# Side-chain swaps in a minibinder against ribosomal protein L35Ae

The target was 50S ribosomal protein L35Ae from Conexivisphaera calida, a component of the large ribosomal subunit. Its site was an arginine-rich surface of strands and loops, faced by a helical, 87-residue minibinder.

Target sequence: MGPSMRAIIVGYRRGPGKIYQDVALVRVLSWDRSTDLRGWNVVAVDAKGNRYEGIVIRRHGNGDVVRVRFKPNLPGQMIGHPVDMQPGPNMKAN

Starting binder: SPELEALYARFIKLFGKKTFREFERNAREEGEDEANFLLDLIQYIYDSLKENGKISKDYYESRIGEADTASDEELAAAFEKALEDAQ

Predicted starting complex, target first:
Amino acid sequence: MGPSMRAIIVGYRRGPGKIYQDVALVRVLSWDRSTDLRGWNVVAVDAKGNRYEGIVIRRHGNGDVVRVRFKPNLPGQMIGHPVDMQPGPNMKAN
Amino acid sequence: SPELEALYARFIKLFGKKTFREFERNAREEGEDEANFLLDLIQYIYDSLKENGKISKDYYESRIGEADTASDEELAAAFEKALEDAQ
């Protein structure tokens, strides 16, 4: 497993009358879907250098999108920005 | 399954049928499986409890963390626990 995969923040998770500000939707680039990304670490850095870390929860829908819970919450201006993903500290090789 | 339908009825009693139907519609439109549907309901419950001052931030984060890492089989139990916390 390589050190990272590239992805793009595409939005927030939405529900009835609500946007889940702690859950971002992230499109994983060049993901063949054979790798289970649950538990992977996601890092976003804004133009000011602020760092946001998230953990992949699970797939969202039928495409190449995953749900990522960020702490702290990802600001809306990060939508459209690239991010890096890598196995979490507890992940093991197959 | 009859067990999940009973849990959905409890959610409806606590939060209303309109809210439940909106979650169903969203799940259908997004192509979400049942696990993601349950996660969405669980998060809605705990967000409501936190926003209303019913649970601490630490309890909220603990419960959400357990739900995030739960297997599909564990999610029904997590949903039932969330409903009990909201009761």
């Amino acid at each position: 497993m390589g050190p990272s995969m590239r992805a793009i923040i595409v939005g927030y998770r939405r529900g009835p009358g609500k946007i889940y500000q702690d859950v971002a939707l992230v499109r994983v680039l060049s993901w063949d879907r054979s790798t289970d990304l649950r538990g992977w670490n996601v890092v976003a850095v804004d133009a000011k250098g602020n760092r946001y870390e998230g953990i992949v929860i699970r797939r969202h829908g039928n495409g190449d999108v995953v749900r990522v819970r960020f702490k702290p919450n990802l600001p809306g201006q990060m939508i459209g920005h690239p991010v890096d993903m890598q196995p979490g500290p507890n992940m093991k090789a197959n | 399954s009859p067990e999940l339908e009973a849990l959905y009825a409890r959610f409806i009693k606590l939060f209303g049928k309109k809210t439940f139907r909106e979650f169903e519609r969203n799940a259908r439109e997004e192509g979400e499986d049942e696990a993601n549907f349950l996660l969405d309901l669980i998060q809605y419950i705990y967000d409501s409890l936190k926003e209303n001052g019913k649970i601490s931030k630490d309890y909220y984060e603990s419960r959400i963390g357990e739900a995030d890492t739960a297997s599909d089989e564990e999610l029904a139990a997590a949903f039932e626990k969330a409903l009990e916390d909201a009761q």

All complexes here were modeled, so both structures and binding outcomes are predictions rather than measurements. Each mutant was built on and compared with the baseline, the best design up to that point.

## 1. E32R + N36D + E51K

Predicted binding after E32R + N36D + E51K deteriorated sharply, and no reliable pose emerged. Binder Glu32 and Glu51 had formed salt bridges with target Arg67 and Lys18, while binder Asn36 had hydrogen-bonded to target Arg58 and the Arg59 backbone. Putting positive charges opposite positive charges plausibly hurt, though no swap was isolated.

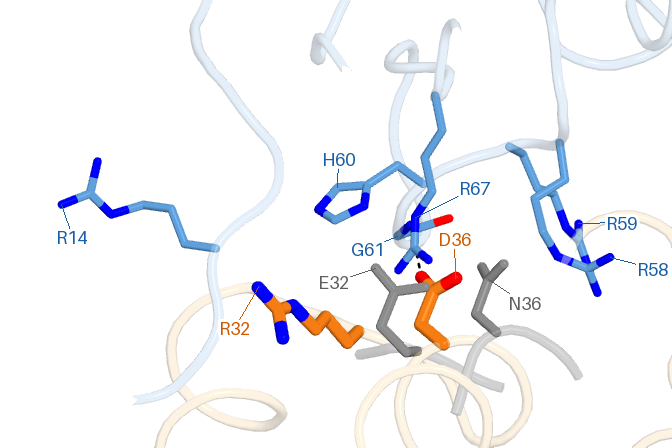
N36D and E32R near target Arg58, His60 and Arg67, with old side chains gray, new ones orange and target residues blue. Each close-up shows one of several predicted models, with close polar atoms joined by dashes; the text follows the consensus of the predictions, so the two can differ.

## 2. D68Q

In the D68Q mutant, predicted recognition of the target was intact. In helix 4, binder Asp68 had rested against target Ile57 and paired with Arg69. Glutamine kept the Ile57 contact and hydrogen-bonded to Arg69, suggesting that a neutral polar group sufficed. The baseline kept Asp68.

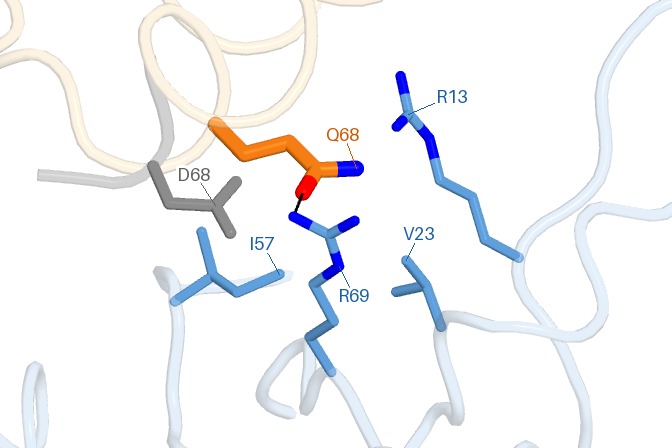
D68Q with target Ile57 and Arg69.

## 3. N36Q

N36Q strengthened predicted binding and became the baseline. In helix 3, binder Asn36 had touched target Arg58, Arg67 and the Arg59 backbone. Glutamine, one methylene longer, lay against target Arg59 and His60 and hydrogen-bonded to the Gly61 backbone. The extra reach probably fitted its amide better to this loop, even though binder Glu32 lost its hydrogen bond to target His60.

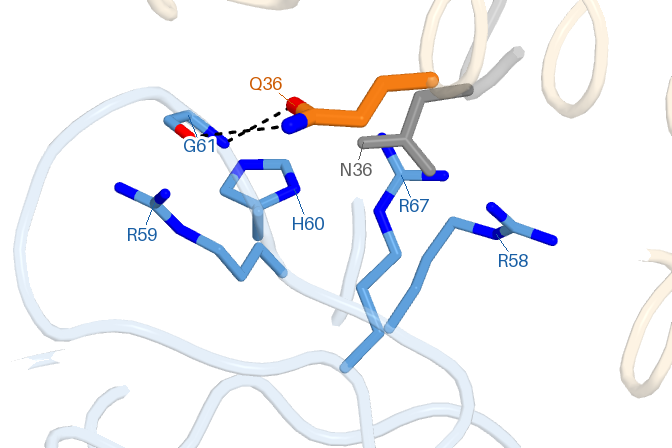
N36Q with target Arg59, His60 and Gly61.

## 4. Q36S + I64D + D68L

Following Q36S + I64D + D68L, the complex was predicted to be far less stable, with no dependable pose. Serine was probably too short to reach the target's Gly61 loop, and leucine could not replace binder Asp68's pairing with target Arg69. Binder Ile64 had only grazed that arginine. The individual costs remained unknown.

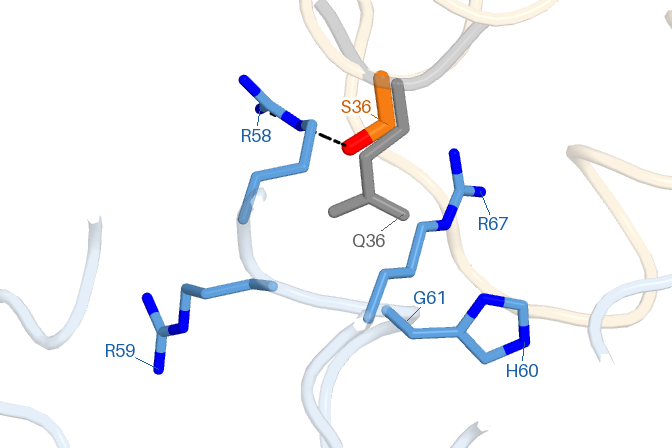
Q36S with target Arg59, His60 and Gly61.

## 5. E30Q

Modeled binding after E30Q deteriorated. Binder Glu30, in helix 2, had hydrogen-bonded to target His60. Glutamine kept that bond and added one to the target's Arg14 backbone, so the contacts did not explain the decline. Losing negative charge near a basic surface was one possible cause.

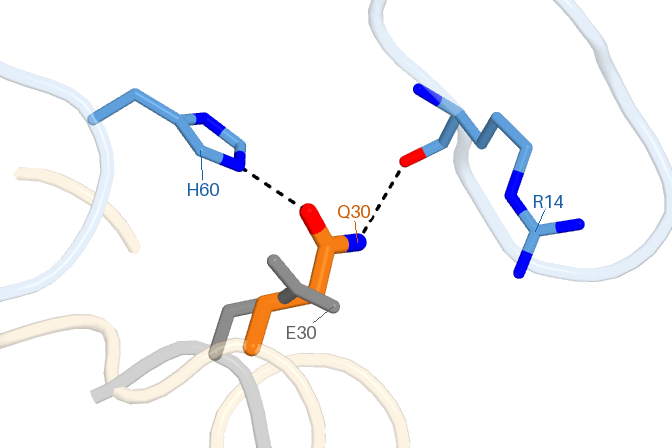
E30Q with target Arg14 and His60.

## 6. D85E

In the D85E mutant, recognition was predicted to be intact. Neither acid made lasting target contact from this spot in the binder's helix 5, and the charge was conserved. The baseline stayed as it was.

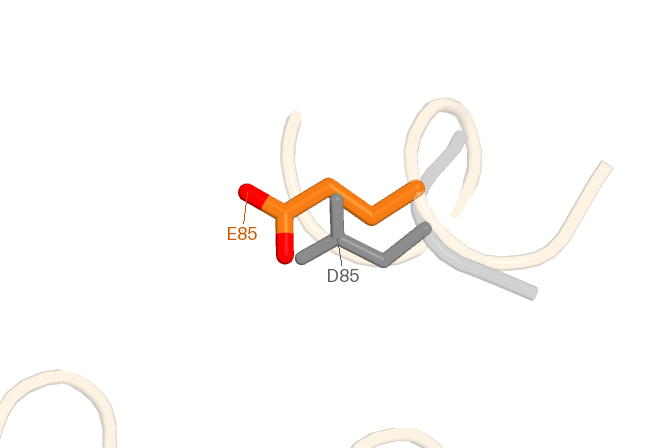
D85E, with no target residue close enough to draw.

## 7. Q43E

Q43E left predicted binding essentially unchanged and was not kept. Binder Gln43, in helix 3, had leaned on target Tyr20 and hydrogen-bonded to Arg69. Glutamate formed salt bridges with target Arg13 and Arg69 but gave up the Tyr20 contact, and binder Asp47 lost its hydrogen bond to that tyrosine. Gains and losses apparently canceled.

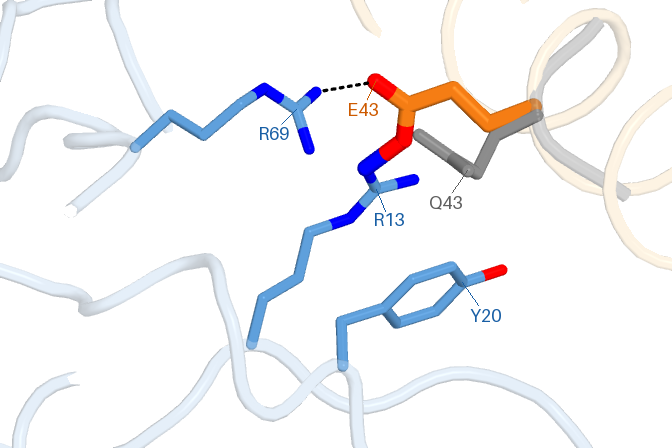
Q43E with target Arg13, Tyr20 and Arg69.

## 8. P2E + L39D + T69M

Following P2E + L39D + T69M, the modeled complex was far more stable, and all three swaps entered the baseline. Binder Leu39, in helix 3, had simply rested against target Arg58. Aspartate kept that contact, formed salt bridges with target Arg13, Arg58 and Arg67, and hydrogen-bonded to Arg13 through its backbone.

Binder position 69 had made no lasting contact, but now the backbones of Met69 and Asp68 bonded to target Arg38. Binder position 2 stayed off the interface. A carboxylate among clustered arginines was an attractive explanation, but no mutant separated it from the other swaps.

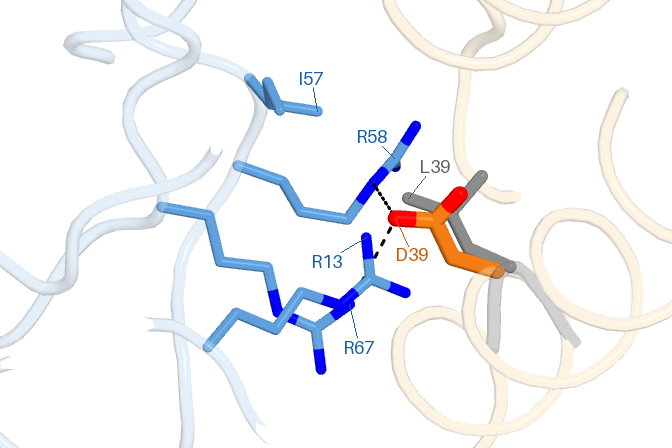
L39D with target Arg13, Arg58 and Arg67.

## 9. E32Q

Predicted binding after E32Q remained comparable, and the baseline stood. Binder Glu32, in the loop before helix 3, had paired with target Arg67. Glutamine only brushed target His60, Gly61 and Arg67, so that salt bridge seemed dispensable.

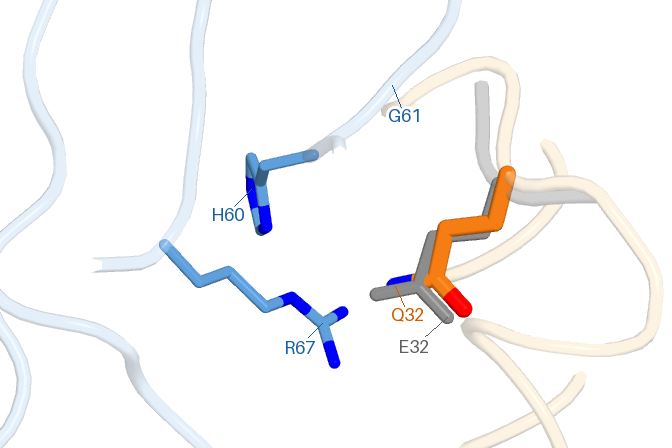
E32Q with target His60, Gly61 and Arg67.

## 10. Q36H

In the Q36H mutant, predicted recognition was much poorer. Binder Gln36 had hydrogen-bonded to the backbones of target Arg59 and Gly61. Histidine touched more of the target, adding Arg58 and Arg67, but lost the Gly61 bond. A rigid ring probably could not match the flexible amide's geometry, and broader contact did not compensate.

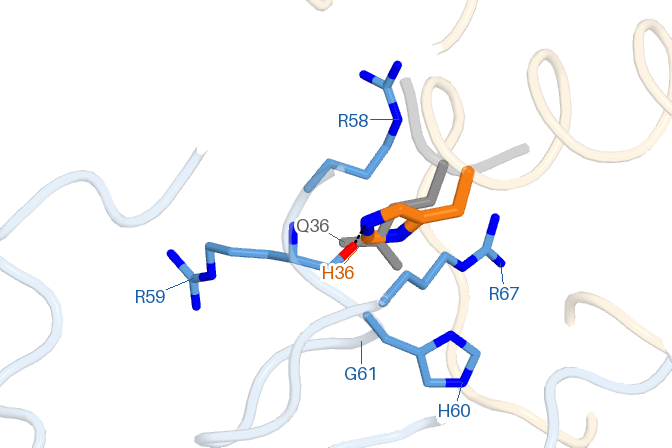
Q36H with target Arg58, Arg59, His60, Gly61 and Arg67.

## 11. E22L + G31N + S71G

E22L + G31N + S71G greatly weakened predicted binding and left the pose uncertain. Binder Glu22 had sat against target Pro16, while the binder's loop residues Gly31 and Ser71 had only skimmed the target, near Asn62 and Arg38 respectively. Such light contacts explained little. Removing one glycine and adding another may have disturbed the loops.

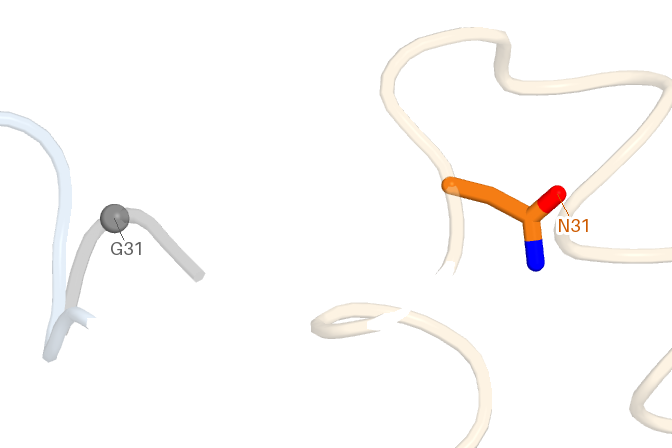
G31N, with the mutant laid onto the earlier design's pose and no target residue close enough to draw.

## 12. A67Q

Following A67Q, the complex was predicted to be about equally stable, so alanine stayed. Both residues bonded to target Arg58 through the backbone of the binder's helix 4, which probably explained why the side chain mattered little.

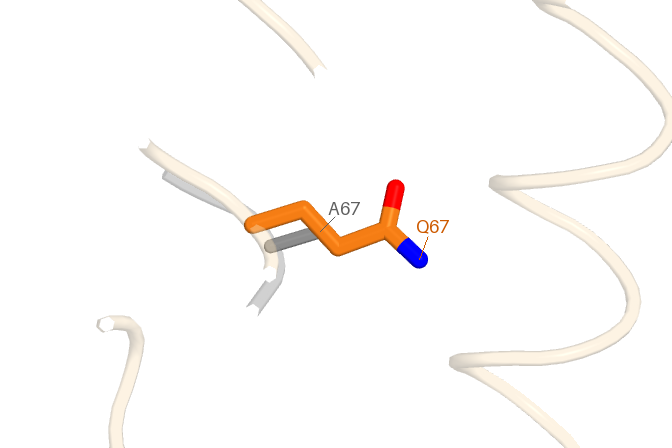
A67Q, with no target residue close enough to draw.

## 13. E32L

Computed binding after E32L remained comparable. Leucine traded binder Glu32's salt bridge with target Arg67 for contact with target His60. As with glutamine, losing the charge appeared harmless, but the baseline kept glutamate.

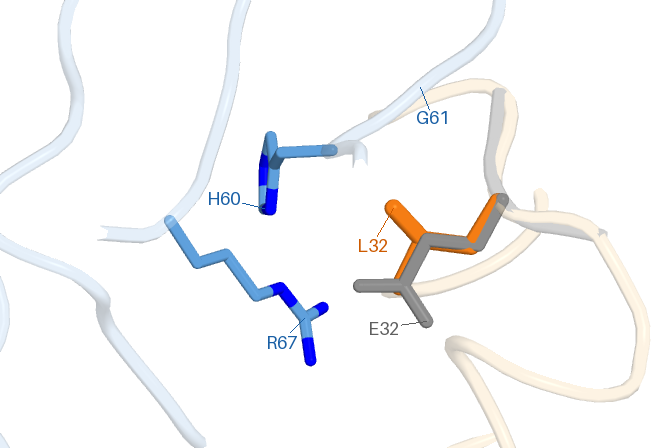
E32L with target His60 and Arg67.

## 14. Q43V + E51D + L75R

In the Q43V + E51D + L75R mutant, predicted recognition was far poorer. Binder Val43 still touched target Arg13 and Tyr20 but lost glutamine's hydrogen bond to Arg69. Binder Asp51 preserved the salt bridge with target Lys18. In helix 5, binder Arg75 put positive charge beside target Arg58, which leucine had merely grazed. Repulsion and the missing bond were both plausible causes.

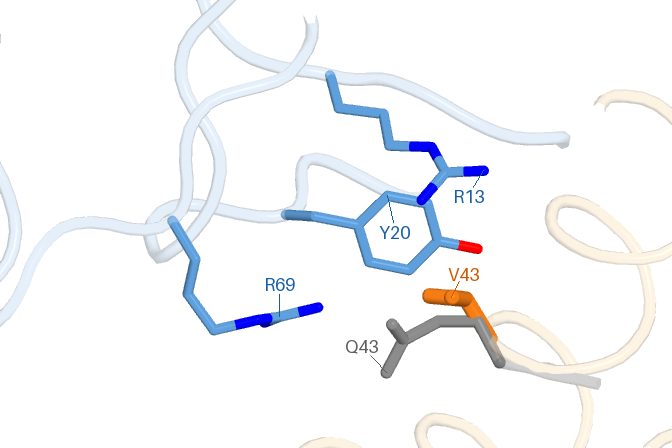
Q43V with target Arg13, Tyr20 and Arg69.

## 15. E30M + Q36N + D39L

E30M + Q36N + D39L markedly weakened predicted binding. Binder Leu39 kept only contact with target Arg58, losing aspartate's salt bridges. Binder Asn36 bonded to target Arg67 and the Arg59 backbone but no longer to Gly61, and binder Met30 lost the hydrogen bond to target His60. This fitted the earlier trends at all three positions without apportioning the loss.

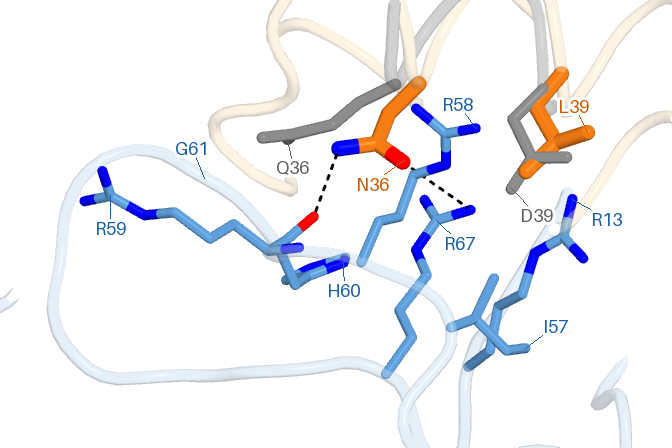
Q36N and D39L with target Arg13, Arg58, Arg59, Gly61 and Arg67.

## 16. F23L + E30N + Q36D

Following F23L + E30N + Q36D, the modeled complex was much less stable. Binder Leu23 touched target Pro16 as phenylalanine had, and binder Asn30 bonded to target His60 through its backbone. Binder Asp36 kept the target's Gly61 bond but lost Arg59. Its shorter reach and lack of a side-chain donor may have hurt, as may the lost charge at binder position 30.

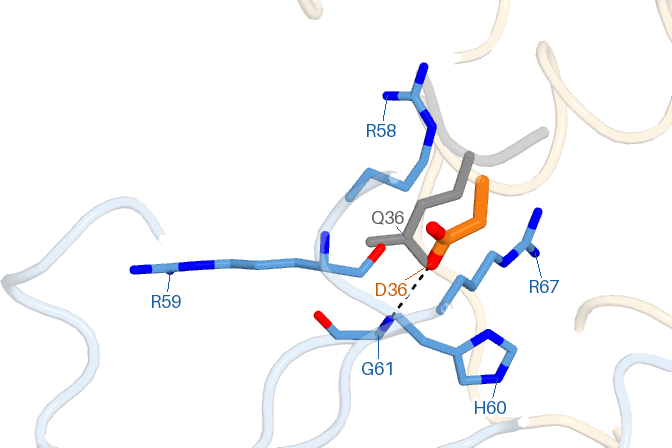
Q36D with target Arg59, His60 and Gly61.

## 17. G31A + E32K + Q36D

Predicted binding after G31A + E32K + Q36D deteriorated substantially. Binder Ala31, like glycine, hardly reached the target. Binder Lys32 replaced the salt bridge to target Arg67 with likely repulsion, and binder Asp36 retained only the bond to target Gly61. Since neutral residues had been tolerated at position 32, charge reversal, Asp36 or both were the likeliest causes.

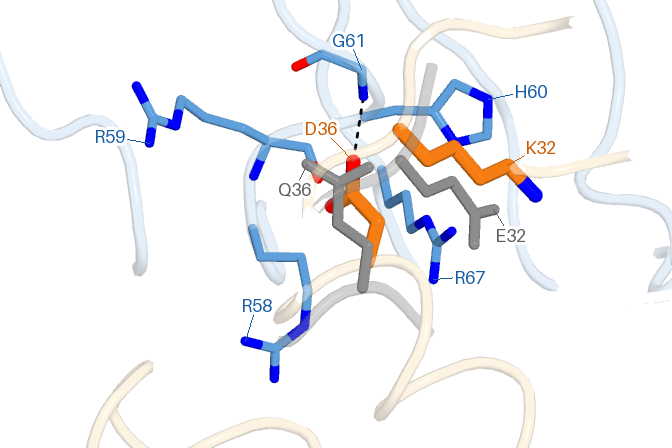
Q36D and E32K with target Arg59, Gly61 and Arg67.

## The resulting design

The best design was mutant 8, carrying P2E + N36Q + L39D + T69M. It was predicted to bind far better than the start, with a confidently modeled interface.

Final binder: SEELEALYARFIKLFGKKTFREFERNAREEGEDEAQFLDDLIQYIYDSLKENGKISKDYYESRIGEADMASDEELAAAFEKALEDAQ

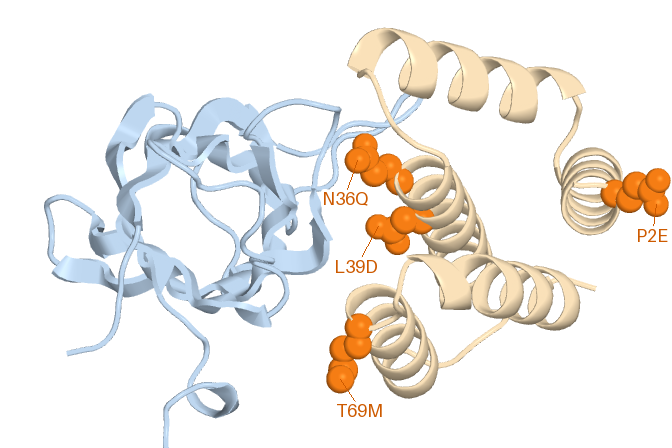
The whole final complex, with the target pale blue, the binder pale orange and side chains that differ from the start as orange spheres.

## What this target wants

The predictions favored an acidic helix 3. Binder Asp39 and Asp40 met the target's cluster of Arg13, Arg58 and Arg67, while binder Asp47 and Glu51 met target Lys18. Binder Asp68 and Asp72 added pairings with target Arg69 and Arg58, and the backbone at the end of helix 4 engaged target Arg38 and Arg58.

The clearest single-swap preferences were glutamine at binder position 36, reaching the target's Arg59–Gly61 backbone, and glutamate at 30, beside target His60. Binder positions 43 and 68 accepted either an acid or glutamine toward target Arg69. Position 32 tolerated neutral residues, and 67 and 85 tolerated the swaps tried.

The predictions argued against histidine at binder position 36 and glutamine at 30. With less certainty, because the swaps came in groups, they also disfavored serine or aspartate at 36, leucine at 39, changes to loop Gly31, and positive charges at 32, 51 or 75 facing the target's own arginines and lysine.